# Design review: a minibinder against bacterial DNA-binding protein HU

The target is bacterial DNA-binding protein HU: MTKADFVELVQKNGEFESKAAAERAVKAFITSVTEALVKKETVSLVGFGTFSTVDVAEKSGKVPGTDKTYTKPAHTAPKFKMGKTLKDAVAGN

The starting binder is: GSSSSEKRKRLAKLLLAAFKIFMKELVESLAKREPENAEEYEEAFEEMVEEFEEELEEIVKEAQ

Backbone model:
């Protein structure tokens, strides 16, 4: 499935008047989730799942075969957790 | 029956494909906002896809 195929599916399911309108809706959703996650907020979509962030700790170590060290700084990573309704749909319930 | 099992597998493959498209777009959007974290966001994309695929496989197995 390509991005273009997905946009066509969104147009059909959302009954958008045009492919362009469906594409704008997909972009708006992505932008909105991005803005929430940058603020470390969650987006809980009942029946689908939850977008959230997790804190990843700083990691340090030695470069193998050398005396050099490296440090990967602490950062925040996105996460998605599948909701029950979506899991049930896949299971055929 | 085999047709029910095949329908579940096909649905899981389609959902995984759509998830990859969506998460790739999300991670690219995050990388634009916070370019200093772009490598970490690409790693997170791979982890999210792997975890999602594993969960789908477990759901399909348990439904049989």
């Amino acid at each position: 499935m390509t991005k273009a195929d997905f946009v066509e599916l969104v147009q059909k399911n959302g009954e958008f008047e045009s492919k362009a309108a469906a594409e704008r809706a997909v972009k708006a959703f992505i932008t909105s989730v991005t803005e929430a996650l940058v603020k470390k907020e969650t987006v809980s979509l009942v029946g689908f799942g939850t977008f959230s962030t997790v804190d990843v700790a700083e990691k340090s170590g030695k470069v193998p075969g050398t005396d050099k060290t490296y440090t990967k700084p602490a950062h925040t990573a996105p996460k998605f957790k599948m909701g029950k309704t979506l899991k049930d749909a896949v299971a055929g319930n | 029956g085999s047709s029910s099992s095949e329908k579940r597998k096909r649905l899981a493959k389609l959902l995984l494909a759509a998830f990859k498209i969506f998460m790739k777009e999300l991670v690219e959007s995050l990388a634009k906002r916070e370019p200093e974290n772009a490598e970490e966001y690409e790693e997170a994309f791979e982890e999210m896809v792997e975890e999602f695929e594993e969960e789908l496989e477990e759901i399909v197995k348990e439904a049989q």

All structures and outcomes here are computed predictions, and none has been tested by experiment.

## Helix 2 and the middle of helix 1

The first step is Phe52→Ile/Ala63→Glu, both in the binder's helix 2. Phe52 rests against target Phe80 and Met82, and Ala63 against target Ala91. With these substitutions, the binder is predicted to grip the target worse, so the starting design remains the running best. Ile52 keeps Met82 but loses Phe80, while Glu63 only grazes target Ala91 and Asn93. The lost aromatic pairing is a plausible cause, though neither substitution is tested alone.

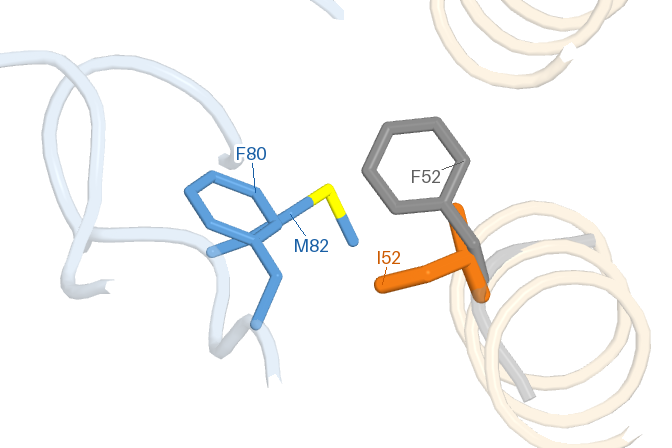
Phe52→Ile, with the old side chain in gray, the new one in orange, and target Phe80 and Met82 in blue. Throughout, dashed lines are the polar contacts of just the one model drawn; some don't hold up in repeat predictions, and the text doesn't count them.

In Glu25→Asp/Ile59→Glu, the original Glu25 in helix 1 forms a salt bridge with target Lys3 and touches target Ile30. Ile59, in helix 2, sits among target Met82, Lys87, Val90 and Ala91. Predicted binding moves downward, and the pair is dropped. Asp25 keeps the bridge and Ile30, but Glu59 loses Met82 and Ala91; binder Arg8 picks up target Val90. A carboxylate probably suits this largely nonpolar patch less well than isoleucine.

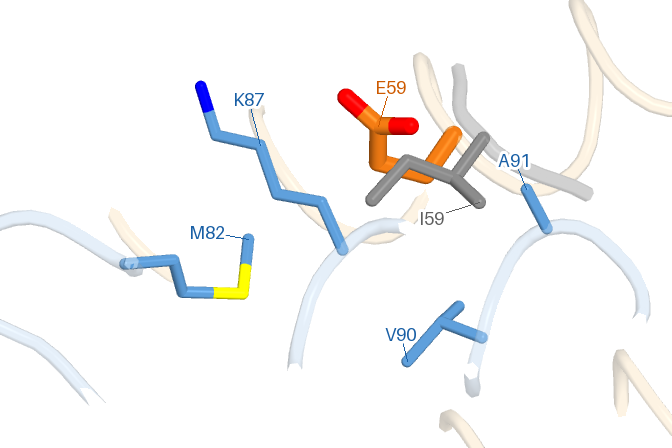
Ile59→Glu beside target Met82, Lys87, Val90 and Ala91.

Lys32→Arg changes a helix 1 residue that has no lasting contact with the target. The variant's predicted binding parallels the running best, and Lys32 stays. Arginine finds no partner either, so the step seems merely to exchange one positive charge for another outside the interface.

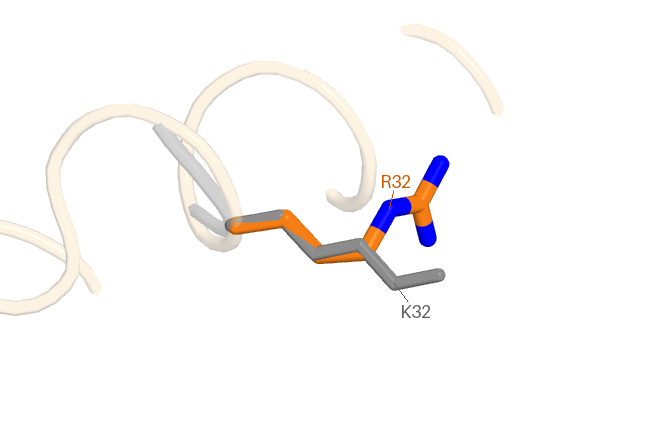
Lys32→Arg, with no target residue near enough to draw.

Ile59→Phe/Ala63→Arg returns to the end of helix 2, where both residues touch target Ala91 and Ile59 also meets target Met82, Lys87 and Val90. With this pair, the binder is expected to grip far worse, and it is discarded. The variant cannot be placed reliably on the target, so there are no new contacts to read. Two larger side chains may crowd this end of the interface.

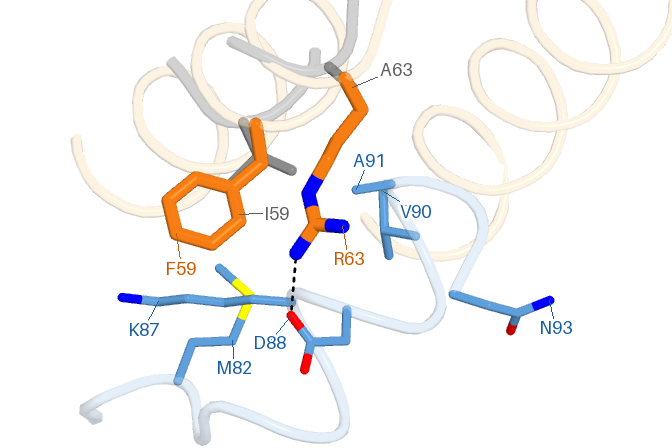
Ile59→Phe/Ala63→Arg with target Met82, Lys87, Asp88, Val90, Ala91 and Asn93.

## The contact face of helix 1

The next step is Phe19→Ile/Arg33→Trp. Phe19 lies against target Phe80, while Arg33 touches target Thr34 and forms a salt bridge with target Glu35. The direction of predicted binding is downward, and neither is kept. Ile19 reaches target Phe48 as well as Phe80, and Trp33 trades arginine's partners for target Val38. Binder Met23 shifts from target Phe51 to Phe80, and binder Leu26 gains target Leu37. The added nonpolar contacts may not repay the lost salt bridge.

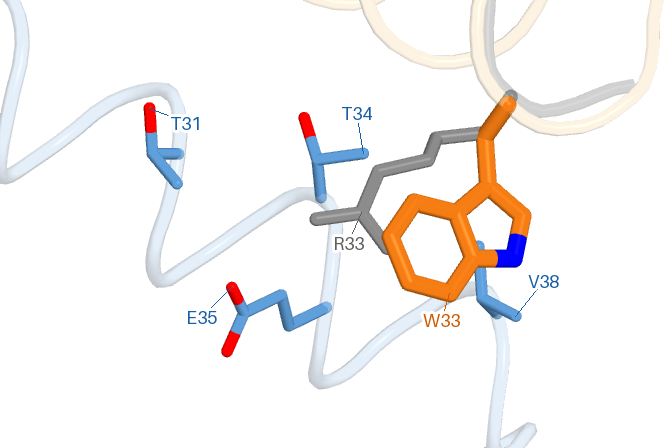
Arg33→Trp near target Thr31, Thr34, Glu35 and Val38.

Phe19→Met/Leu30→Val replaces the same ring on target Phe80, along with a leucine that spans target Thr34, Leu37 and Pro78. The variant's computed binding falls far short of the running best, which stands. No dependable bound arrangement emerges. Valine is shorter than leucine and less favorable in a helix, and methionine lacks a rigid ring, so either could contribute.

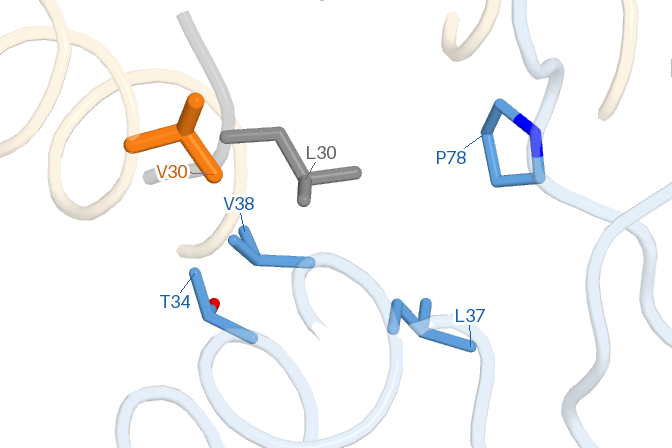
Leu30→Val with target Thr34, Leu37, Val38 and Pro78.

## Helix 2 along the target's strands

Glu43→Asp shortens a helix 2 side chain that forms a salt bridge with target Lys72. With it, the binder is predicted to grip about the same, and Glu43 stays. Asp43 preserves the bridge, suggesting that charge matters more than reach here. Elsewhere, binder Leu26 gains target Leu37 and binder Phe22 loses target Phe51.

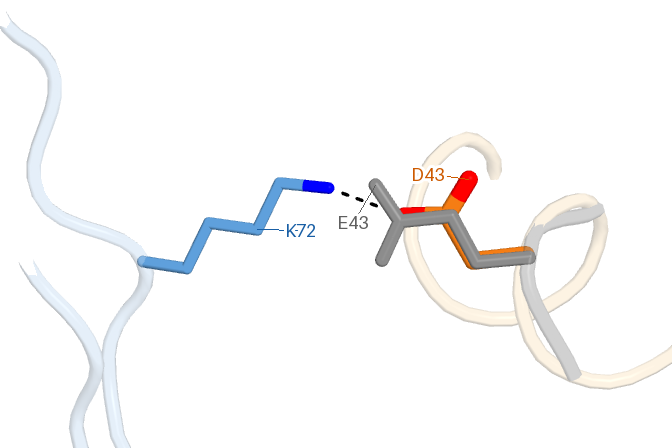
Glu43→Asp beside target Lys72.

Arg8→Asn/Ala44→Pro involves both helices: Arg8, early in helix 1, touches target Ala91, and Ala44, in helix 2, touches target Pro78. Modelled binding heads downward, and the pair is set aside. Asn8 adds a hydrogen bond to the Ala91 backbone, Pro44 meets target Ala77 as well as Pro78, and binder Leu26 gains target Thr34. These gains do not explain the decline. Proline, which lacks a backbone amide hydrogen, may disturb helix 2.

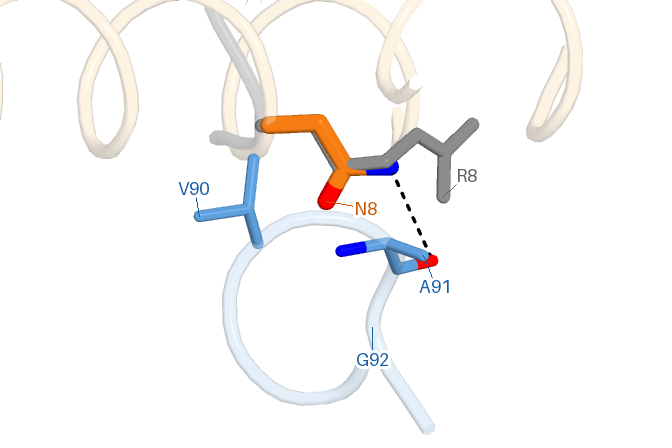
Arg8→Asn near target Val90, Ala91 and Gly92.

In Met48→Leu/Glu51→Asp, the methionine lies along target Pro78 and Lys79, and the glutamate forms a salt bridge with that lysine. The variant's expected binding parallels the running best, still the starting design. Leu48 and Asp51 reproduce those contacts, probably because each retains the nonpolar or acidic character of the residue it replaces.

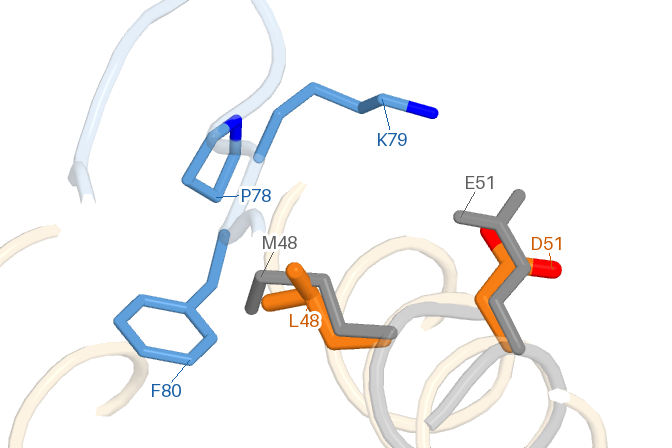
Met48→Leu/Glu51→Asp alongside target Pro78, Lys79 and Phe80.

## The target's C-terminal helix and the binder's loop

Leu11→Arg/Glu55→Asp alters a helix 1 leucine that only brushes target Ala89 and Val90, and a helix 2 glutamate that touches target Met82 and pairs with target Lys87. With these substitutions, the binder is predicted to grip better, and it becomes the running best. Arg11 lies against Val90 and hydrogen-bonds to the backbone of Ala89 and Val90. Asp55 keeps Met82 and moves its salt bridge to target Lys81. Arginine suits the exposed carbonyls at a helix's C-terminal end, which could explain the gain, although Asp55 may share the credit.

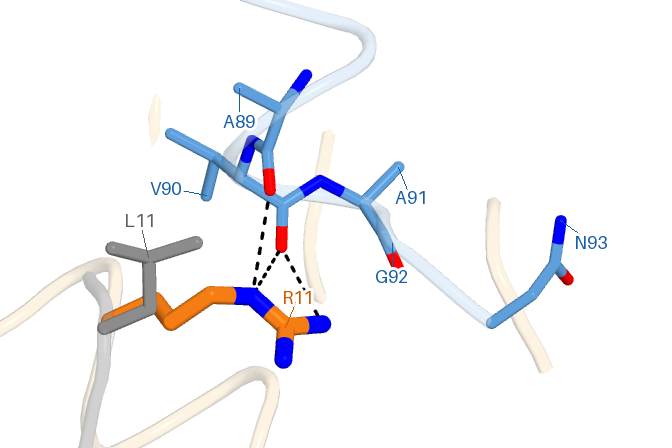
Leu11→Arg beside the target stretch from Ala89 to Asn93.

On that background comes Arg8→Leu/Ala63→Trp, at two positions that both touch target Ala91. Predicted binding goes down, and the running best holds. Leu8 contacts target Val90 and Ala91, and Trp63 contacts target Ala91 and Asn93. However, binder Arg11 loses its hydrogen bond to target Ala89, and both it and binder Ile59 stop resting against Val90. The new side chains may displace more useful interactions.

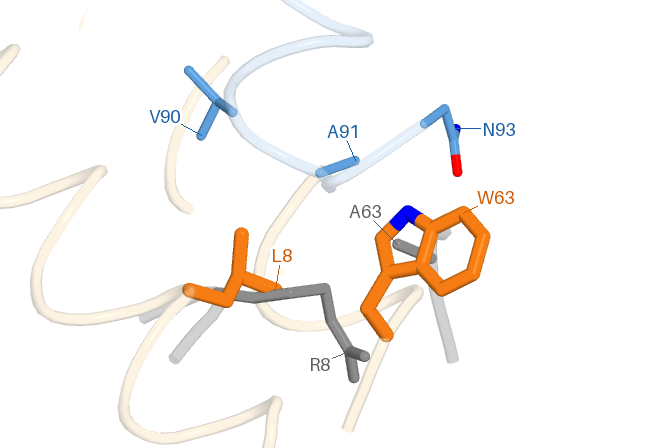
Arg8→Leu/Ala63→Trp around target Val90, Ala91 and Asn93.

Arg8→Ala/Asn37→Arg trims the arginine on target Ala91 and lengthens a binder loop residue with no regular target partner. The variant's predicted binding outperforms the running best, and both substitutions are carried forward. Ala8 only skims target Val90 and Ala91, while Arg37 hydrogen-bonds to the backbone and side chain of target Thr76. Salt bridges from binder Glu51 and Asp55 to target Lys79 and Lys81 drop out, as does the packing of binder Glu25 against target Lys3. The new loop anchor may outweigh those losses, but its effect is not separated from that of Ala8.

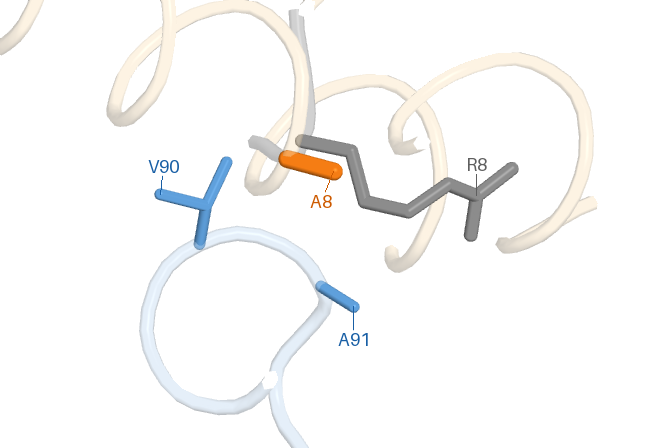
Arg8→Ala next to target Val90 and Ala91.

## Helix 1 against the target's N-terminal region

In Ile21→Thr/Leu30→Phe, the isoleucine covers target Met1, Thr2 and Lys3, and the leucine meets target Thr34, Leu37 and Pro78. With this pair, the modelled grip is far worse, and it is rejected. Thr21 hydrogen-bonds to the Met1 backbone and keeps Lys3, while Phe30 loses Pro78. Despite some gains elsewhere, binder Phe22 loses target Phe6 and binder Leu26 loses target Leu37. A polar residue at 21 and a bulky ring at 30 may together unseat helix 1.

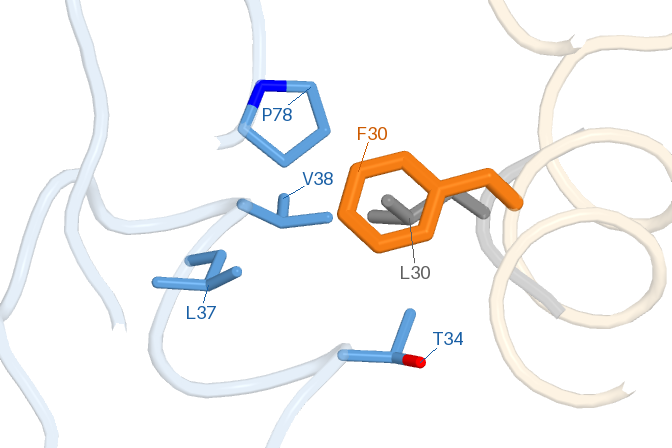
Leu30→Phe among target Thr34, Leu37, Val38 and Pro78.

Phe22→Leu is a single substitution of a ring that contacts target Phe6, Phe29 and Ile30. The direction of predicted binding is upward, and Leu22 joins the running best. Of those partners it retains only Phe6, while binder Arg33 gains contact with target Thr34. The benefit belongs to this substitution, though the contacts do not readily explain it. A smaller nonpolar side chain may let the helix settle more comfortably.

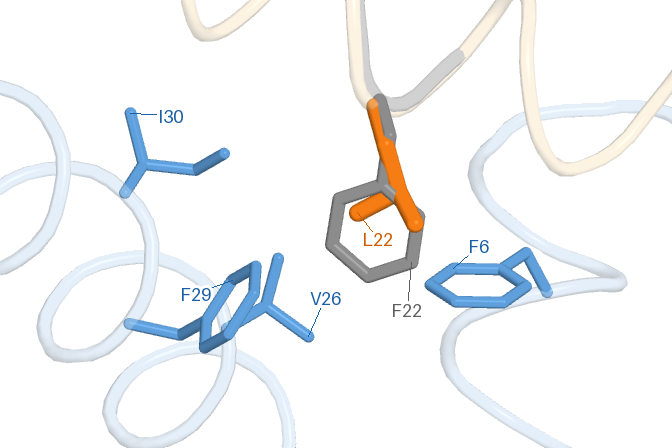
Phe22→Leu with target Phe6, Val26, Phe29 and Ile30.

Ala18→Val/Val27→Trp enlarges two helix 1 residues, the first against target Phe6 and the second in faint contact with target Pro78. The variant's computed binding underperforms the running best by a wide margin, and it is dropped. Val18 keeps Phe6, but Trp27 finds no stable partner. Binder Leu30 loses Pro78, binder Arg33 loses target Thr34, and binder Glu43 loses its bridge to target Lys72. Binder Phe45 and Met48 gain target Pro78 and Phe80, respectively. Such scattered changes suggest that the added bulk shifts how the binder sits.

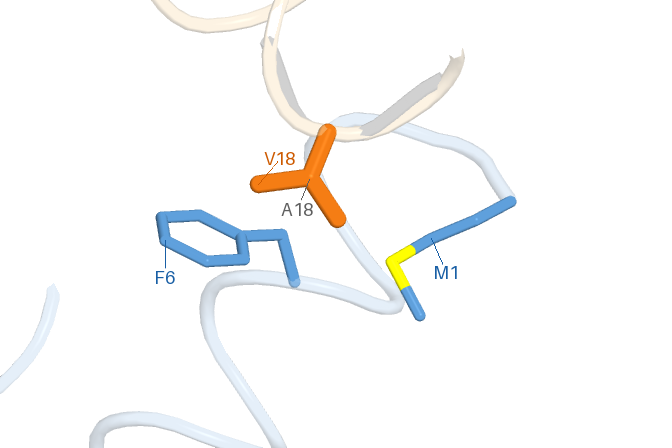
Ala18→Val near target Met1 and Phe6.

Met23→Ala/Glu62→Ala shortens a helix 1 residue lying on target Phe51 and a helix 2 residue without a consistent target contact. With both alanines, the binder is expected to grip about the same, and neither is adopted. Neither engages the target, and binder Met48 loses target Lys79. The methionine's contact with Phe51 appears dispensable in this background.

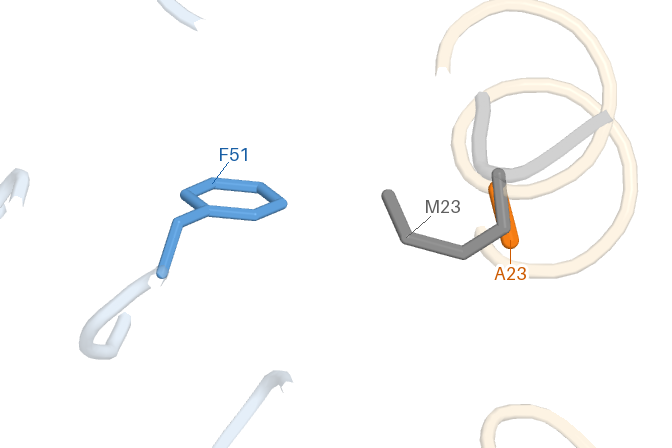
Met23→Ala opposite target Phe51.

Leu14→Phe changes a helix 1 residue that just reaches target Met1. Predicted binding shows no clear movement, so Leu14 stays. Phe14 makes fuller contact with Met1, and binder Ala18 now touches it too. Chain ends are often mobile, which may be why covering this one earns little.

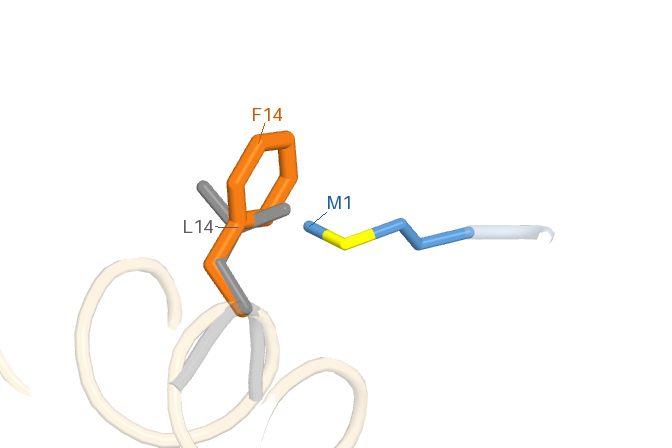
Leu14→Phe beside target Met1.

## Where helix 1 meets the loop

In Ser29→Gln/Arg33→Ser, both original residues touch target Thr34; Ser29 also hydrogen-bonds to it, and Arg33 pairs with target Glu35. The variant's predicted binding underperforms the running best, and it is not kept. Gln29 hydrogen-bonds to target Thr31 and Thr34 and touches target Ile30, but Ser33 merely grazes target Val38. Binder Leu22 gains Ile30, and binder Ile21 loses target Thr2. As with Trp33, the missing salt bridge is a likely cost.

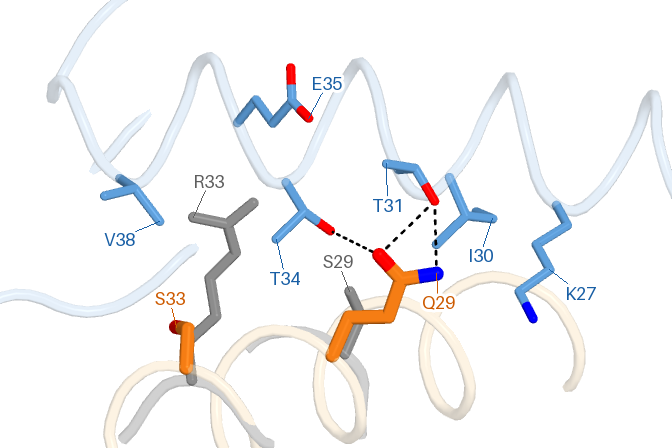
Ser29→Gln/Arg33→Ser with target Lys27, Ile30, Thr31, Thr34, Glu35 and Val38.

Glu34→Gln neutralizes a binder loop residue that has no persistent target contact in the running best. With it, the binder is predicted to grip about the same, and Glu34 stays. Gln34 also remains unengaged, so this charge seems to matter little.

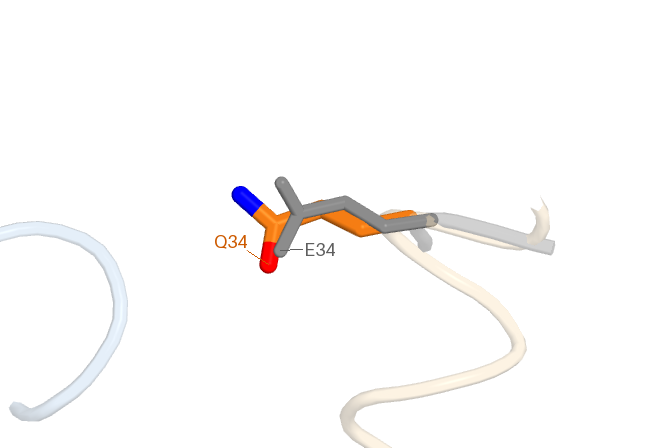
Glu34→Gln, with no target residue close enough to show.

## The whole interface

The overall best design carries Arg8→Ala/Leu11→Arg/Phe22→Leu/Asn37→Arg/Glu55→Asp. It is predicted to bind far better than the starting design, and its interface is modelled with confidence.

Its sequence is: GSSSSEKAKRRAKLLLAAFKILMKELVESLAKREPERAEEYEEAFEEMVEEFEEDLEEIVKEAQ

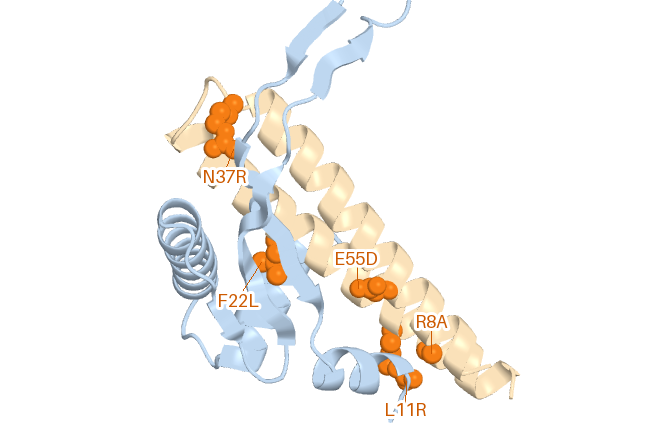
The final complex, with the target in pale blue, the binder in pale orange, and side chains that differ from the start as orange spheres.

The predictions favor a nonpolar face spread over both binder helices. In helix 1, Phe19 meets target Phe80, Ala18, Ile21 and Leu22 gather around target Phe6, and Leu26 and Leu30 between them cover target Val33, Thr34, Leu37, Phe51 and Pro78. In helix 2, Tyr41, Ala44 and Met48 surround target Pro78, while Phe52, Leu56 and Ile59 share target Met82. Leucine over phenylalanine at binder position 22 is the only gain traced to a single substitution.

Around that face, the predictions favor arginines at binder positions 11 and 37 that donate hydrogen bonds to the target backbone, though each arrives with a second substitution. They also favor keeping binder Arg33 opposite target Glu35. Acids at binder positions 25, 43 and 51 pair with target Lys3, Lys72 and Lys79, and aspartate serves about as well as glutamate at the latter two.

The cautions all come from paired substitutions, so individual blame is uncertain. In the binder, the predictions disfavor charge or a ring at 59, valine or phenylalanine at 30, larger residues at 63, proline at 44, loss of the rings at 19 and 52, and added bulk at 18 and 27 together. They favor side chains that fit without dislodging their neighbors' contacts.